Biochemist: The target is D-glycero-beta-D-manno-heptose-1,7-bisphosphate 7-phosphatase from Helicobacter pylori: MITTNKALFLDRDGIINIDRGYVSQKEDFEFQKGIFELLKHTKTLGYKLLLITNQSGINRGYYTLKDFEQLTEYLQESLLKELGFNLDGIYFCRHAPEENCACRKPKPSLILQAAKEHQICLERSFMIGDKESDMLAGLNAKVKNNLLLTQNPLKTPHSWIQCKNLKEMIDWIK

The starting minibinder is: MKKFTKEEYREIMLENGDQYLVEYYKKEGFTDEEIAERVDYFVENESLEDLDDVEDYRRKKEQ

The predicted pose of the binder on its target:
């Protein structure tokens, strides 16, 4: 298999939108400050934009698969309107942790699936997230560059880059 | 609405350290105090969804 593409793998809640817990309706969906600039920068450099999201609210019964699909459609329509493009792929896990599934982050399987389907070279790719489980998913998948959005940066050594806002992440993505 | 004390959340997270990066932080050389501060930050700043995930590990263990 030829892996000629590079990707930005990204989380939804806390990266694309404000994380309010179990965000399932467009009325609760608020875009994160700086996300449009980050996506435009990244797309201009030729990256595929691939969403990797944990959505345990589906199997917990707090919202339905259809709710998730409708919110995703709203997200994609909003990006297309704002930027002239949208995300190239949507990958999600619907399981709660006690189900011991194969797909929930920090497991790498959704990233690996997306990379296979989009012919991604992981060594030329980025993972961004706001949780340590996002960083471990990226590391487990062998994504080269892992960026954590955090207001509480760790001082000791770690295998990812810590950014306090999305503007700093733009500076890393080349 | 499921509610555990902060101490209970901490205990569950330490017991399931591979799911909450506790084991990763140990390998990176973090002290027990630094790991505890990181766990406390999670408990105080995470969404209801993230806290529900911690509670589910406790429920699984009790089965």

Structural biologist: Every structure and effect we discuss is computed, not measured.

Biochemist: The first variant carries L21N and E34Q. Binder L21 rests against target E132 and L136, and binder E34 against target T156. Do the edits help or harm binding?

Structural biologist: They harm predicted binding, and no reliable pose emerges. A polar asparagine may spoil the leucine's hydrophobic contact, though either edit could be responsible.

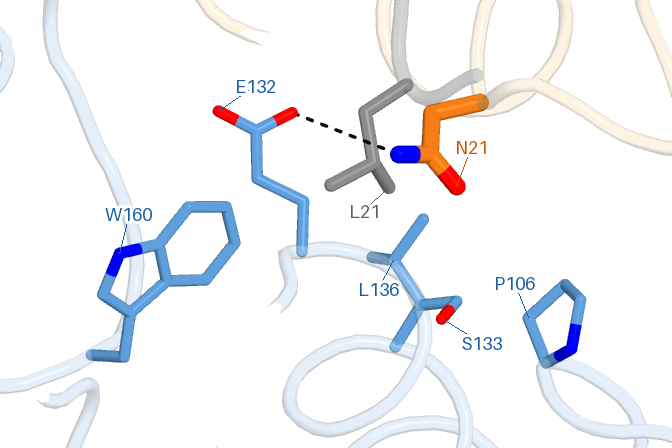
L21N near target E132 and L136, with the old side chain gray, the new one orange and target residues blue. Only one of the repeated predictions is pictured each time, with dashes for its possible hydrogen bonds; the discussion ignores those that don't recur across predictions.

Biochemist: Binder Y24 touches target W160 and hydrogen-bonds to S159, which binder E28 only grazes. How do Y24E and E28N affect the favourability of binding?

Structural biologist: It is predicted to rise, so this becomes the parent sequence. The pose shifts: E24 meets target P106 and hydrogen-bonds to N140, while N28 meets target L136 and makes a backbone hydrogen bond to H158. These polar links may favor the new seating.

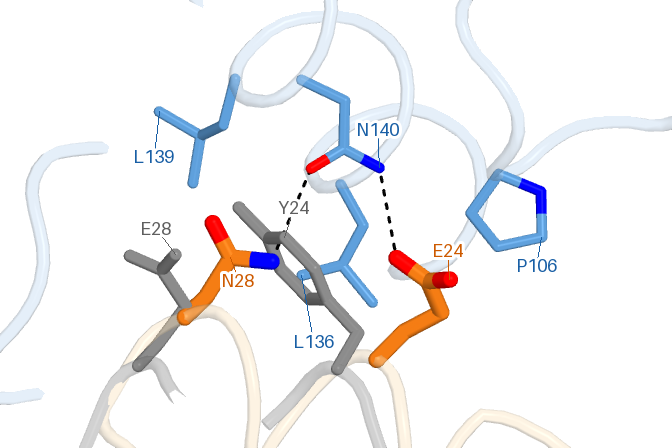
Y24E and E28N near target P106, L136 and N140, with the old binder overlaid on the new pose.

Biochemist: Next, E24I replaces that glutamate, and E34S changes a residue now against target P157. Stronger or weaker?

Structural biologist: Far weaker in the prediction, with no dependable pose. Isoleucine cannot keep the side-chain hydrogen bond to target N140, which may contribute.

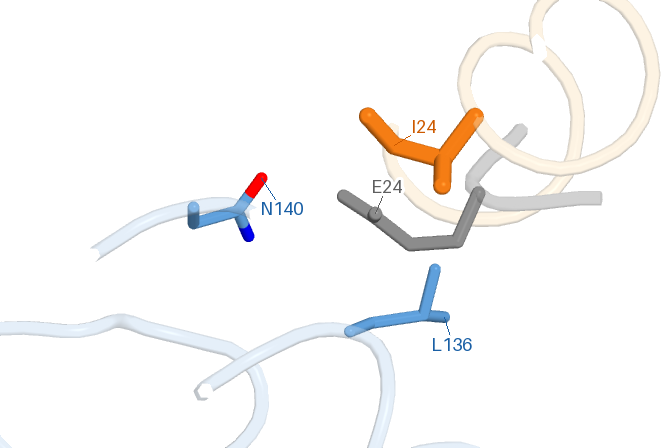
E24I near target L136 and N140, with the binders overlaid.

Biochemist: Binder F4 has no stable contact. Binder R38 forms a salt bridge with target E132, touches L154 and hydrogen-bonds to K155 and T156. Do F4Y and R38H improve affinity?

Structural biologist: Yes, predicted affinity improves, and both are kept. H38 hydrogen-bonds to target E132 and the T156 backbone, nestling against L154, P157 and W160. A compact, polar ring seems to suit this partly hydrophobic patch. Y4 makes no lasting contact, but could contribute indirectly.

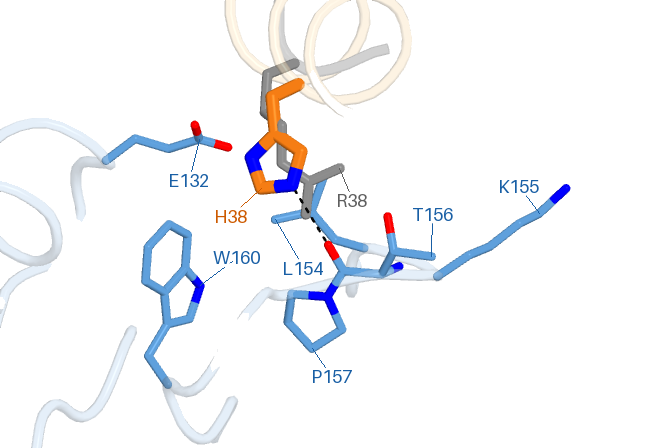
R38H among target E132, L154, T156, P157 and W160.

Biochemist: Binder F30 lies against target H158 and W160, and binder L48 against target Y22. What affinity change is expected from F30I with L48P?

Structural biologist: A large decrease, with no trustworthy pose. Isoleucine may fit those target rings poorly, and proline may disturb the binder's fourth helix.

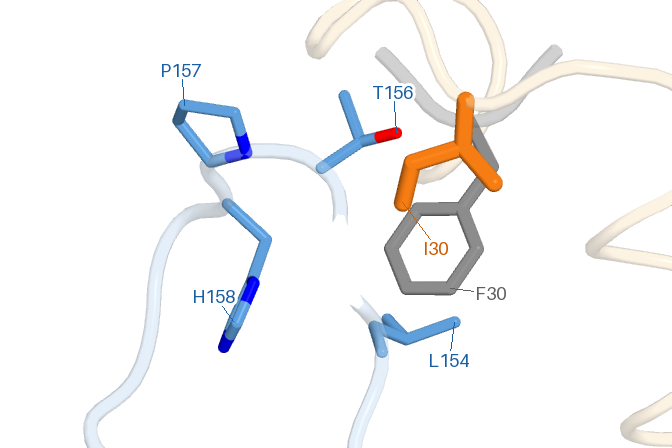
F30I near target L154, T156, P157 and H158, with the binders overlaid.

Biochemist: Y9L and R58K change residues without stable target contacts. Do they help or harm?

Structural biologist: Neither, really, by prediction, so the parent sequence stays. Neither new residue engages the target, and contacts gained and lost elsewhere may cancel.

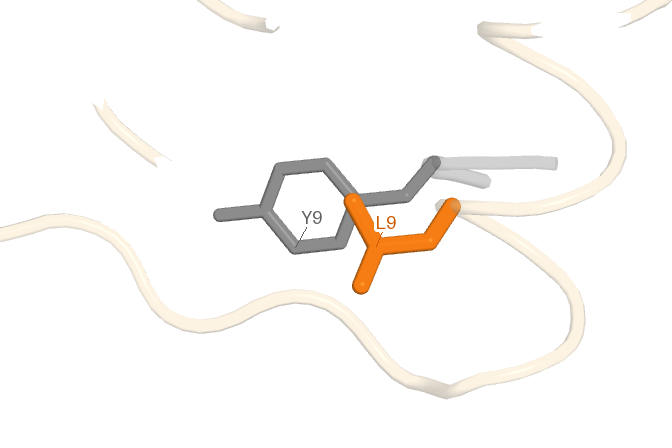
Y9L, with no target residue close enough to draw.

Biochemist: Y9L returns with Q19E, at another position lacking target contact. What happens to the favourability of binding?

Structural biologist: It rises slightly in the prediction, and both carry forward. Neither residue engages the target, but binder E49 gains a hydrogen bond to target S56 and a salt bridge to R104. Any benefit is probably indirect.

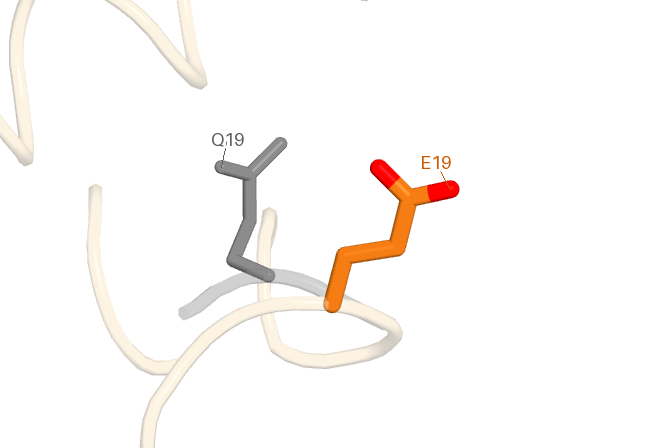
Q19E, with no target residue close enough to draw.

Biochemist: Binder E37 touches target L154 and hydrogen-bonds to K155 and T156. Binder D53 forms salt bridges with target R60 and R104 and touches P97. Is a variant with E37H and D53L stronger or weaker?

Structural biologist: Far weaker, as modelled, and it finds no convincing pose. Leucine cannot pair with the arginines, and histidine may lose the hydrogen bonds to the target loop. Either could explain the drop.

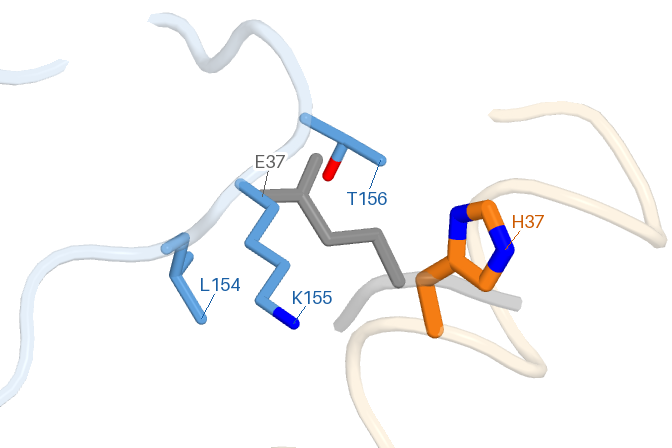
E37H beside target L154, K155 and T156.

Biochemist: Binder N28 touches target L136 and hydrogen-bonds to N140 and H158, while binder L48 still meets target Y22. Does N28E with L48P improve affinity?

Structural biologist: No, predicted affinity drops. E28 keeps target L136 and H158 and adds L139, but neither it nor binder E24 bonds to target N140. P48 meets target G21 instead of Y22. Both losses may matter; proline here is never tried alone.

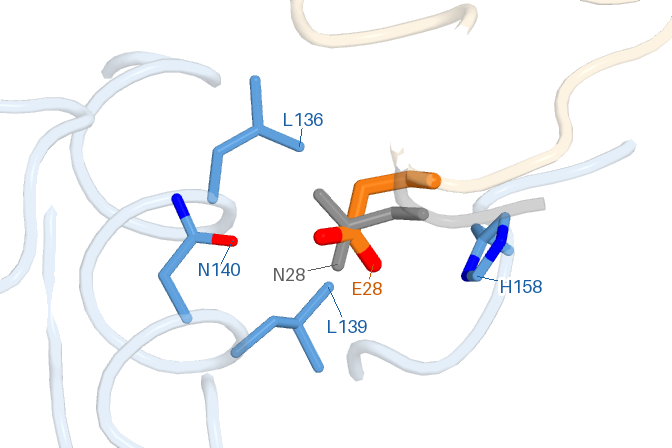
N28E near target L136, L139, N140 and H158.

Biochemist: Binder E23 has no lasting contact, and binder Y57 leans on target P97. What change is expected from E23A and Y57I?

Structural biologist: An increase in predicted affinity, giving a new parent sequence. I57 still meets target P97 and A23 gains no partner, so the contacts don't explain it. Alanine might stabilize the binder's second helix.

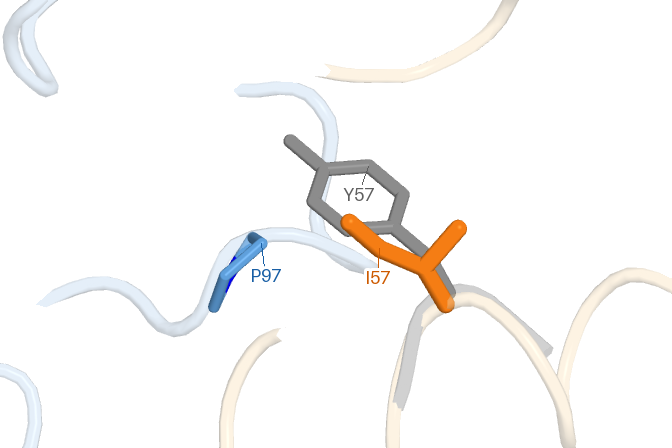
Y57I beside target P97.

Biochemist: Neither binder G17 nor E46 steadily touches the target. Do G17P and E46G help or harm?

Structural biologist: Computed binding is about level, so they aren't kept. The new residues also lack contacts. Binder S47 and D50 lose their links to target K131, apparently at little net cost.

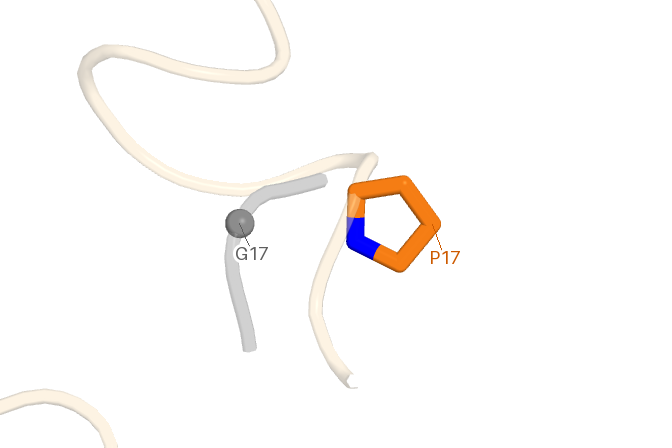
G17P, with the binders overlaid and no target residue close enough to draw.

Biochemist: Binder L51 and K61 also lack stable target contacts. How do L51A and K61V affect the favourability of binding?

Structural biologist: It falls sharply in the prediction. Neither replacement engages the target, yet contacts rearrange elsewhere, with binder N28 and F30 losing target H158. The cause is unclear; perhaps L51 supports the binder's own fold.

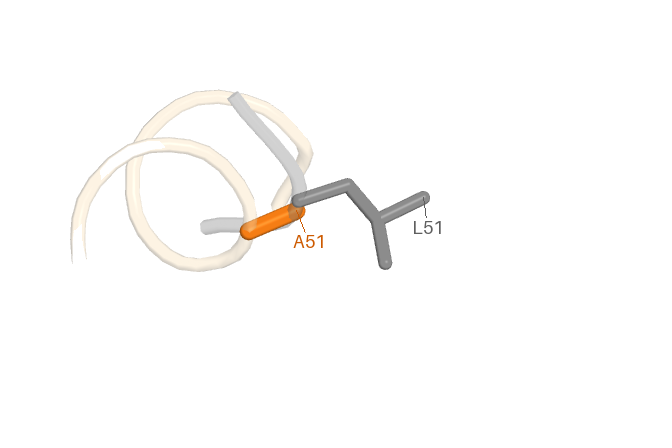
L51A, with no target residue close enough to draw.

Biochemist: Binder H38 sits among target E132, L154, T156, P157 and W160. Binder E49 touches target Y22, near the like charges of D13 and D19. Is binding stronger or weaker with H38Y and E49F?

Structural biologist: Predicted binding is far weaker, without a reliable pose. Tyrosine may be too large for the histidine's niche, or phenylalanine may suit its polar surroundings poorly despite removing the repulsion.

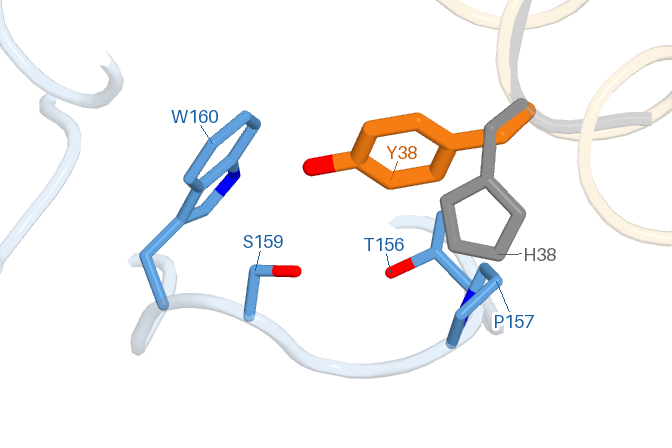
H38Y near target T156, P157, S159 and W160, with the binders overlaid.

Biochemist: Binder L48 contacts target Y22, and binder K60 touches target E98 and hydrogen-bonds to its backbone. Do L48V and K60R improve affinity?

Structural biologist: No, expected affinity is steady, and the parent sequence stays. The valine still meets target Y22 and the arginine target E98, though without the hydrogen bond. These conservative swaps probably preserve enough contact.

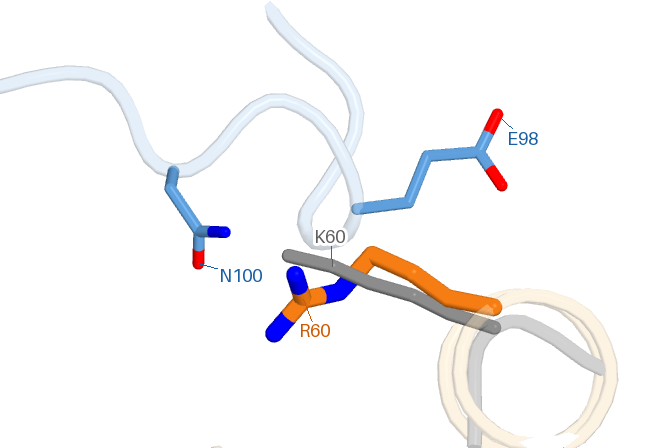
K60R near target E98 and N100.

Biochemist: Which design is best overall?

Structural biologist: The one carrying F4Y, Y9L, Q19E, E23A, Y24E, E28N, R38H and Y57I. It is predicted to bind far better than the start, with moderate confidence in its interface: MKKYTKEELREIMLENGDEYLVAEYKKNGFTDEEIAEHVDYFVENESLEDLDDVEDIRRKKEQ

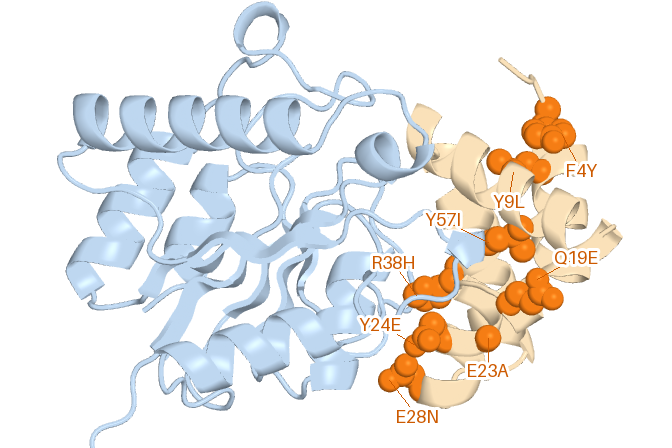
The final complex, with the target pale blue, the binder pale orange and changed side chains as orange spheres.

Biochemist: What does this target want from a binder?

Structural biologist: The predictions favor hydrogen-bonding side chains at binder positions 24 and 28 for target N140, and at 37 for target K155 and T156. They favor rings nearby: binder Y25 and H38 bonding to target E132, and binder F30 against target H158 and W160. Along the fourth helix, they favor acidic D53 and D56 facing the target's arginines, with aliphatic side chains at 48 and 57 against target Y22 and P97.

They disfavor variants with hydrophobic replacements at binder positions 24, 49 or 53, asparagine at 21, tyrosine at 38, proline at 48 or alanine at 51. Because the edits come in pairs, each single-position preference remains an inference.